The surface covered by the binder was a stretch of strands and adjoining loops on a KY-like immunoglobulin-like domain-containing protein from Rotaria sordida. The binder was a 117-residue nanobody. All structures and outcomes described here came from computation, and none was measured.

Target sequence: MGLFDSSQGLAEVLIRASDSIDFTTSMQRIGHEVNKTTSLVQYDADRQLWQCLFVPQTGGFHTLTIYARKVKQMTTQSSTDDNTYPCVAELGLEVPATFSGAKTFPITYSTFSVHKCQILQPLDGSLKAGSKQTIHCRIPGAHCARLLVDGKWLPEIILKNDIFKTEFTVPKREIMVYVKFANKKNISSYDGLIKYSVH

Starting nanobody: EVQLVESGGGLVQPGGSLRLSCAASGGSISTSATGWFRQAPGKEREFVAAIILSSGWRAYADSVKGRFTISADNSKNTAYLQMNSLKPEDTAVYYCAKKNPRNKYDWGQGTLVTVSS

This is the structural model for those sequences.
């Protein structure tokens, strides 16, 4: 079945690229609308490769789309041109007709790919309320990070070796990971990085 | 928006052949997935075949494998569906669809294929 791993319910594409390029991805069942929570792209620091993950919800035929952008661009156009990612690859994915899945990924924001961040766990974008979870992420260049849980800030954690690792009990509402990068450690605001939903 | 015009439908006897064409304008057929779908009266639209020209990937529904062949001619900006060994259950309106830059599908108006003695 090509790229699809039936045992894990996912497909993986690995990309080697220069330091000046980052990526976004999407997956789409052919003839249907895109579901944004069904793909995740992150930098795998151990392999020095971009990891693109895709989790189909149904059997049948899907397209996997990879978009790339150079991080630095000279232009006289508005800054909105810098936020577009042209398509650089489109791949077909055949999923067994009997397959059904409900896996999703966390939402990541633009600073995530720009800083080559990596979620080590959890990759499940929807966490069970009341469960005990560990968020474990690599966030290159971060000074500190913290969770926003049910509208309340958890304690700030100073990162060592670019690692953010913290244990928590999943609340009734979404969880956000916020970060302050070392070049902005004297600024009072945080950048949003990762969002998990709760079920 | 990509404009798609299907042609080549008609009445044919079981065991016969037809070739459907999907001419695209307002966008290149080589830049994204192009597919054929069909809808019989009273049934849901179903996938028939797809091609991604840039990667050479082709896919077929199980019901048409070995009988139908999808292809494309980039110079004419046209996709084709060669349909051989046609059966009465292939009777349907056939639609061409192409993925646009906004990751939505643009659809043609369809061409009717009737397989009957």
């Amino acid at each position: 079945m090509g790229l699809f791993d039936s045992s894990q319910g996912l497909a993986e594409v690995l990309i080697r690229a220069s330091d000046s390029i980052d990526f976004t991805t999407s997956m789409q069942r052919i003839g249907h609308e895109v579901n944004k929570t069904t793909s995740l792209v992150q930098y795998d620091a151990d392999r020095q490769l971009w990891q693109c993950l895709f989790v189909p919800q149904t059997g049948g035929f899907h397209t996997l789309t990879i978009y790339a952008r150079k991080v630095k661009q000279m232009t006289t156009q508005s800054s909105t041109d810098d936020n577009t990612y042209p398509c650089v690859a489109e791949l077909g994915l055949e999923v067994p007709a009997t397959f059904s899945g409900a896996k999703t990924f966390p939402i990541t924001y633009s600073t995530f790919s720009v800083h080559k961040c990596q979620i080590l766990q959890p990759l499940d974008g929807s966490l069970k309320a009341g469960s005990k979870q560990t968020i474990h992420c690599r966030i290159p260049g971060a000074h500190c990070a913290r969770l926003l849980v049910d509208g309340k800030w958890l304690p700030e954690i100073i990162l060592k070796n670019d690692i953010f690792k913290t244990e928590f009990t999943v609340p009734k509402r979404e969880i956000m990971v916020y970060v302050k990068f070392a070049n902005k450690k004297n600024i009072s605001s945080y950048d949003g990085l990762i969002k998990y939903s709760v079920h | 928006e990509v404009q798609l015009v299907e042609s080549g439908g008609g009445l044919v006897q079981p065991g016969g052949s037809l070739r459907l064409s999907c001419a695209a304008s307002g966008g290149s057929i080589s830049t994204s997935a192009t597919g054929w779908f069909r809808q019989a009266p009273g049934k849901e639209r179903e996938f028939v075949a797809a091609i991604i020209l840039s990667s050479g990937w082709r896919a077929y529904a199980d019901s048409v494998k070995g009988r139908f062949t999808i292809s494309a001619d980039n110079s004419k900006n046209t996709a084709y569906l060669q349909m051989n060994s046609l059966k009465p259950e292939d009777t349907a309106v056939y639609y061409c669809a192409k993925k646009n830059p906004r990751n939505k599908y643009d659809w043609g108006q369809g061409t009717l294929v009737t397989v009957s003695s």

Residues were numbered sequentially along each chain, without an antibody numbering scheme. At the start, the binder's CDR2 and framework lay over a nonpolar patch around the target's Ile30 and Phe61, while CDR1 and CDR3 met polar side chains, including the target's Glu90. Each round was made from the baseline, the best design up to that point.

Round 1 changed serine 32 to arginine in CDR1 and lysine 99 to serine in CDR3, which pushed predicted binding downward. Arg32 hydrogen-bonded to the target's Tyr67 and lay against Glu90, which Ser32 had only grazed. However, Lys99 had formed a salt bridge with Glu90 and hydrogen bonds to the target's Thr63 and Thr65, and Ser99 replaced none of these. Leaving the glutamate without a salt bridge may have been the cost. The pair was dropped.

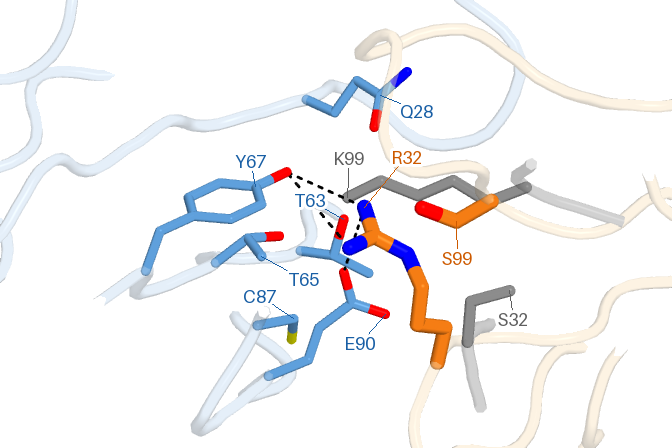
Serine 32 to arginine and lysine 99 to serine near the target's Thr63, Tyr67 and Glu90, with old side chains gray, new ones orange and target residues blue. Here and below, any dashes link polar atoms that lie close in one sampled model; the text counts only contacts that most of the models share.

Round 2 combined serine 32 to arginine with proline 101 to aspartate in CDR3, and predicted binding improved. Arg32 now packed against the target's Cys87 and Glu90 and formed a salt bridge with the latter. Neither residue at binder position 101 made a lasting contact, and the binder's Tyr105 and Trp107 lost some packing. The new charge pair was a plausible source of the gain, although this round could not separate the substitutions. Both entered the baseline.

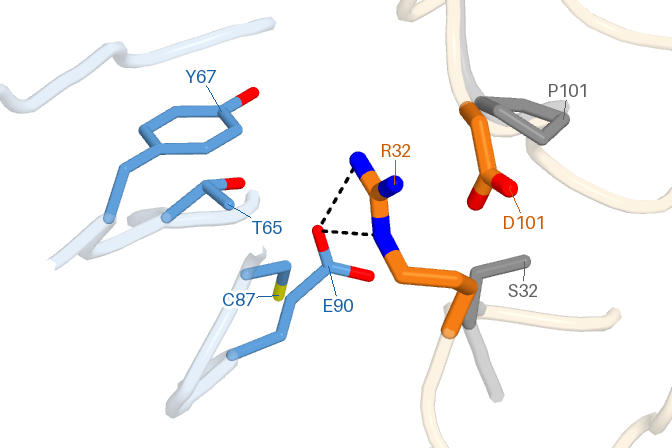
Serine 32 to arginine and proline 101 to aspartate, with the target's Tyr67, Cys87 and Glu90.

Round 3 placed arginine 32 to lysine beside alanine 33 to proline, and the modelled target was engaged far worse than by the baseline. No reliable bound arrangement emerged. The backbone of the binder's Ala33 had hydrogen-bonded to the target's Glu90. Proline lacks an amide hydrogen and restricts the backbone, while lysine offers fewer hydrogen-bonding options than arginine, so either could have contributed. Neither was kept.

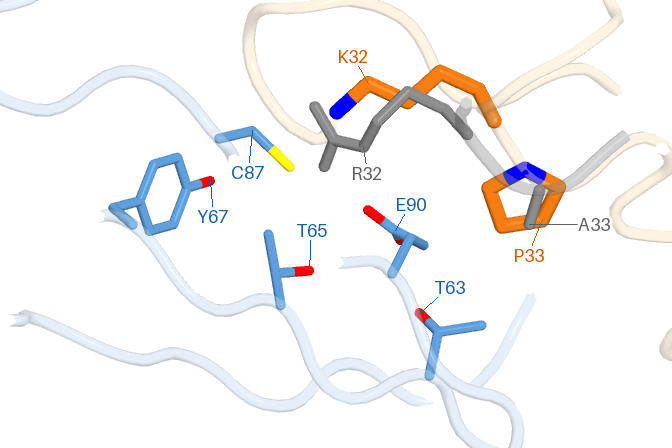
Arginine 32 to lysine and alanine 33 to proline, with the target's Thr63, Cys87 and Glu90.

After round 4, asparagine 103 to alanine in CDR3, the predicted interface was plausibly as stable as before. Alanine kept the backbone hydrogen bond to the target's Gln28 but gave up packing with Val34 and a hydrogen bond to Tyr67. The neutral amide had apparently added little net benefit. Asn103 stayed.

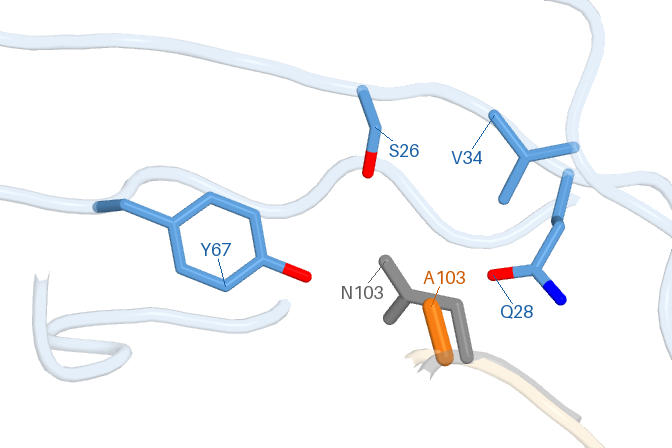
Asparagine 103 to alanine, with the target's Gln28, Val34 and Tyr67.

Round 5 paired arginine 32 to glycine with tryptophan 57 to tyrosine in CDR2, which sharply lowered predicted affinity. The complex could not be modelled with confidence. Glycine removed the side chain that bridged to the target's Glu90, and tyrosine offered a smaller ring where Trp57 had covered the target's Ile30, Phe61 and Gly92. The loss could not be divided between them, and both were discarded.

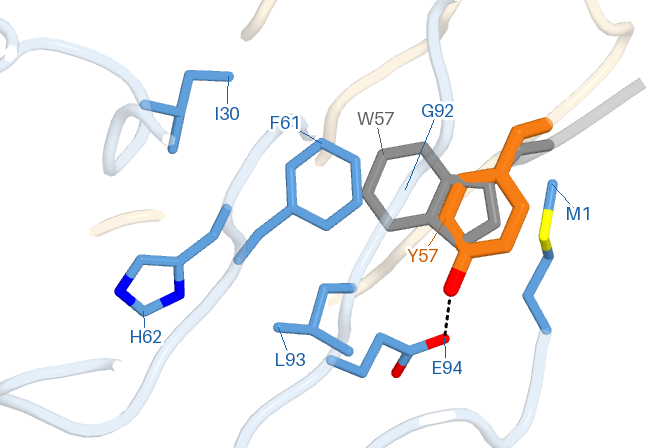
Tryptophan 57 to tyrosine, with the target's Ile30, Phe61 and Gly92.

In round 6, isoleucine 52 to proline in CDR2 drove predicted binding steeply downward. Ile52 had rested on the target's Glu90 and Leu91, and without it the nanobody had no dependable placement. Proline may have both removed that packing and distorted the start of the loop. The baseline was unchanged.

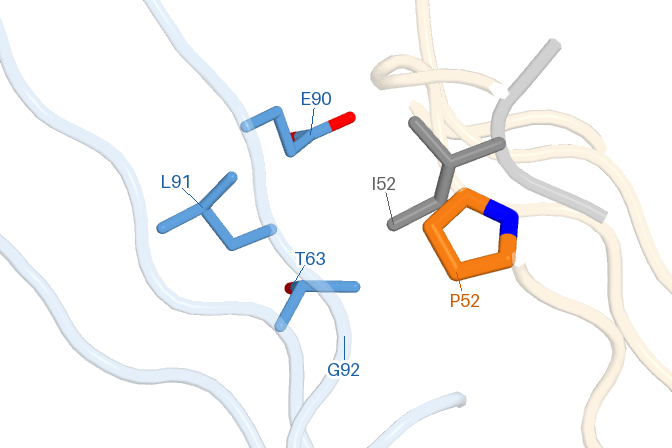
Isoleucine 52 to proline, with the target's Glu90 and Leu91.

Predicted binding with alanine 33 to leucine, the CDR1 substitution of round 7, improved. Leu33 preserved the backbone hydrogen bond to the target's Glu90 and reached Ile30 and Thr63, suggesting that it filled space a methyl group had left open. This seemed to outweigh the loss of the binder's Lys99 hydrogen bond to the target's Thr65 and of Tyr105 packing on the target's Ile30. Leu33 was carried forward.

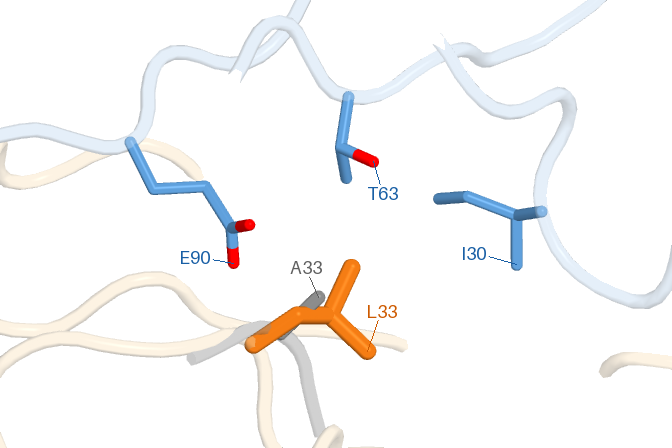
Alanine 33 to leucine, with the target's Ile30, Thr63 and Glu90.

With round 8's tyrosine 105 to arginine in CDR3, the modelled target was engaged worse than by the baseline. Tyr105 had hydrogen-bonded to the backbone of the target's Gly31, whereas arginine merely brushed that region. The binder's Asn103 also lost its contacts with the target's Gln28, Val34 and Tyr67, so the rigid ring may have helped position CDR3. Tyr105 was retained.

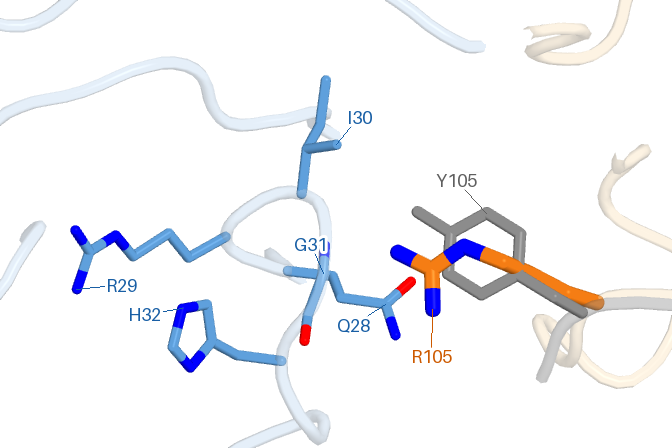
Tyrosine 105 to arginine, with the target's Gln28, Gly31 and His32.

The predicted interface after round 9, alanine 59 to leucine in CDR2, was much less stable. Both residues touched the target's Phe61, but with leucine present the binder's Trp57 lost Phe61 and its Phe37 lost the target's Gly31. A new hydrogen bond from the binder's Ser55 to the target's Glu90 backbone did not compensate. The larger side chain probably crowded an already snug patch, and it was dropped.

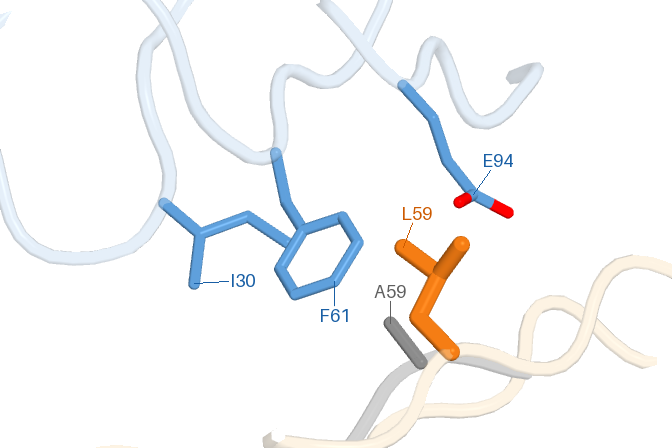
Alanine 59 to leucine, with the target's Ile30 and Phe61.

In round 10, arginine 32 to tyrosine together with isoleucine 52 to alanine greatly lowered predicted affinity. No convincing complex was obtained. Both original side chains had lain against the target's Glu90; tyrosine could not supply a salt bridge, and alanine had much less surface for packing. Neither substitution could be singled out, and neither was kept.

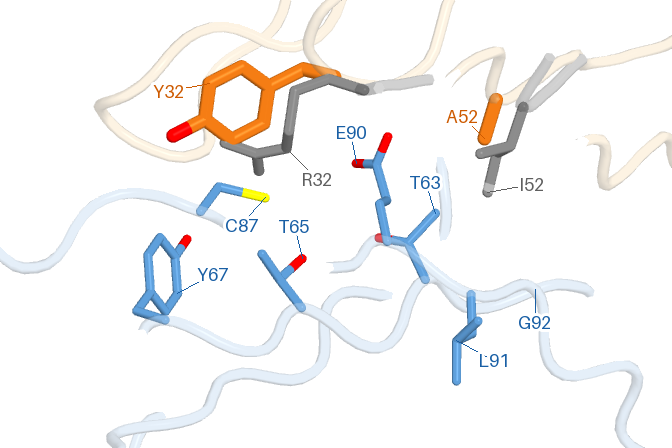
Arginine 32 to tyrosine and isoleucine 52 to alanine, with the target's Cys87, Glu90 and Leu91.

Round 11 made arginine 32 to glycine alone, which pushed predicted binding downward. The salt bridge to the target's Glu90 and the packing on Cys87 disappeared, as did the backbone hydrogen bond from the binder's Leu33. New CDR3 contacts with the target's Tyr67 and Gln28 did not make up for them. This supported a role for Arg32, which stayed. The milder loss also hinted that Tyr57 had contributed in round 5, though the baseline had since changed.

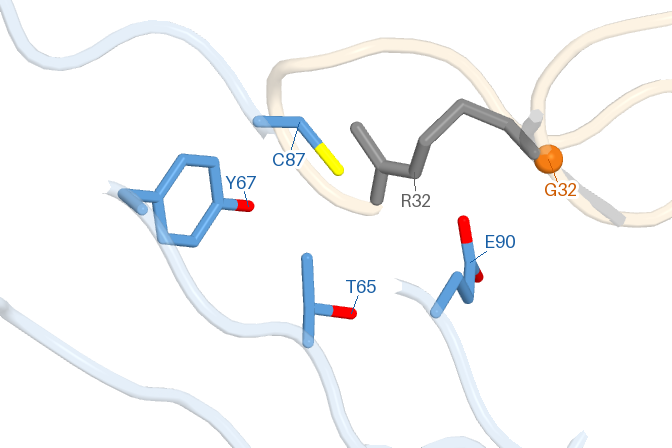
Arginine 32 to glycine, with the target's Tyr67, Cys87 and Glu90.

Predicted binding with tryptophan 57 to isoleucine, in round 12, worsened drastically. The nanobody no longer settled into a credible position. Isoleucine was hydrophobic too, but presumably could not span the target's Ile30, Phe61 and Gly92 as the broad, flat indole had. Trp57 remained.

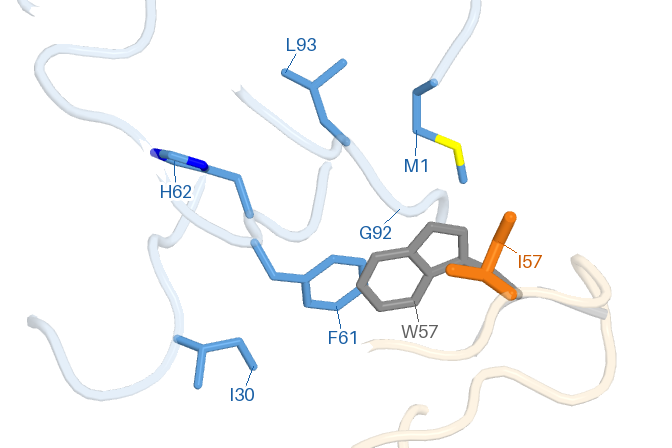
Tryptophan 57 to isoleucine, with the target's Ile30, Phe61 and Gly92.

With asparagine 103 to aspartate in place in round 13, the modelled target was engaged better than by the baseline. Asp103 kept the contacts with the target's Gln28, Val34 and Tyr67 and added a hydrogen bond to Ser26, while the binder's Arg32 gained one to Tyr67. A carboxylate is a strong acceptor for hydroxyl groups, which could explain why it helped where the amide had been no better than alanine. Asp103 joined the baseline.

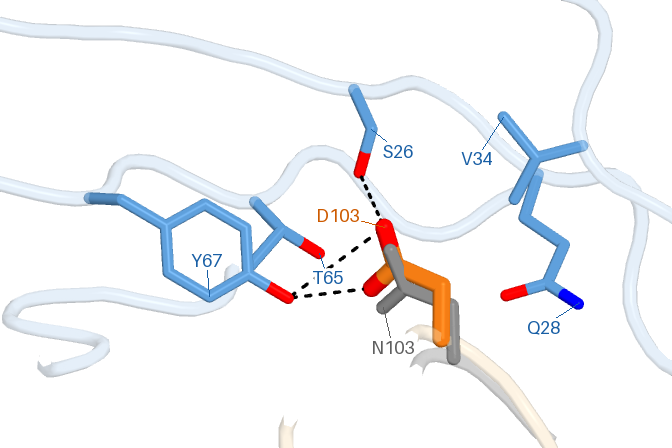
Asparagine 103 to aspartate, with the target's Ser26, Gln28, Val34 and Tyr67.

After round 14, isoleucine 52 to lysine, the predicted interface was far less stable. No trustworthy binding geometry was found, despite the nearby negative charge of the target's Glu90. The position apparently called for compact nonpolar packing against Glu90 and Leu91, which a flexible, charged side chain could not provide. Lysine was discarded.

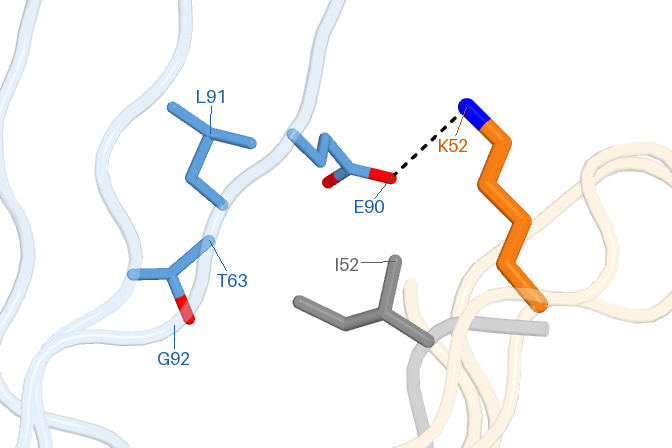
Isoleucine 52 to lysine, with the target's Glu90 and Leu91.

Relative to the baseline, isoleucine 52 to leucine in round 15 lowered predicted affinity. Leu52 still packed against the target's Glu90 and Leu91, so its own contacts did not explain the loss. The binder's Arg32 shifted its hydrogen bond from the target's Tyr67 to Thr65, and Lys99 stopped packing on Glu90, suggesting that even the position of a branch affected neighboring side chains. Ile52 stayed.

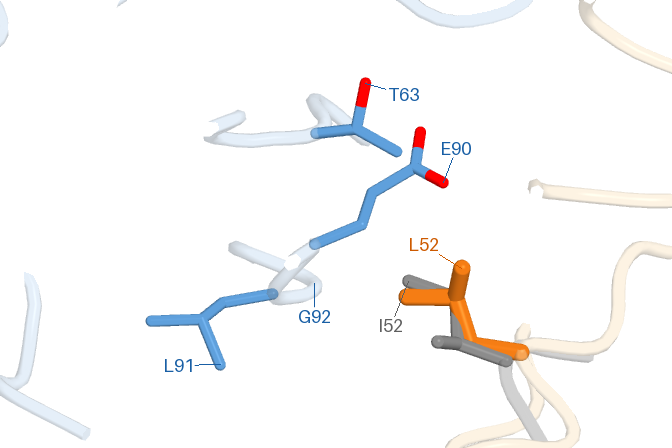
Isoleucine 52 to leucine, with the target's Thr63, Glu90 and Leu91.

Round 16 made lysine 99 to serine alone, which pushed predicted binding upward. Lys99's salt bridge to the target's Glu90 and hydrogen bonds to Gln28 and Thr63 gave way to a serine hydrogen bond with Glu90. The binder's Trp57 gained packing on the target's Leu93, and Asp101 on Tyr67, although Arg32 lost its hydrogen bond to Tyr67 and Asp103 its backbone bond to Gln28. Unlike in round 1, Arg32 already bridged to Glu90, and Leu33, Asp101 and Asp103 were present, so the lysine may have become dispensable. Ser99 was kept.

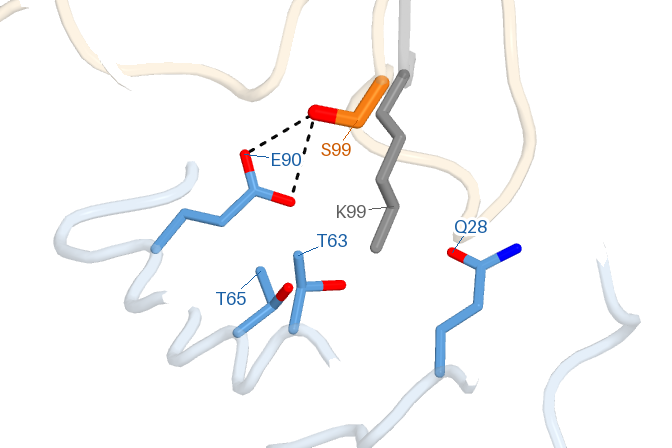
Lysine 99 to serine, with the target's Gln28, Thr63 and Glu90.

That design was the best overall, carrying Arg32, Leu33, Ser99, Asp101 and Asp103. Its interface was modelled with confidence, and it was predicted to bind far better than the starting nanobody.

Final nanobody: EVQLVESGGGLVQPGGSLRLSCAASGGSISTRLTGWFRQAPGKEREFVAAIILSSGWRAYADSVKGRFTISADNSKNTAYLQMNSLKPEDTAVYYCAKSNDRDKYDWGQGTLVTVSS

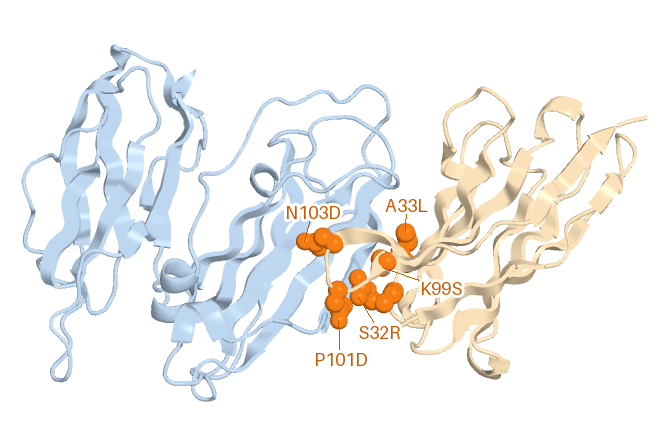
The whole final complex, with the target pale blue, the binder pale orange and side chains that differ from the start as orange spheres.

The predictions favored a binder that surrounded the target's Glu90, with a salt bridge from Arg32, a backbone hydrogen bond from Leu33 and packing from Ile52. Serine was preferred at binder position 99 only once the other substitutions were in place. Over the target's Ile30 and Phe61, the models favored the broad ring of Trp57 and a small Ala59, with Leu33 reaching Ile30 and the framework's Phe47 covering both. At the polar edge, they favored an acidic Asp103 facing the target's Ser26 and Tyr67, and Tyr105 bonding to the target's Gly31 backbone. The binder's Asp101 ended up against Tyr67 but was never tested alone.

The predictions argued against proline, lysine or even leucine at binder position 52, a smaller side chain at 57, added bulk at 59, arginine at 105 and glycine at 32. Every design that left the target's Glu90 without a salt bridge was predicted to bind worse than its baseline.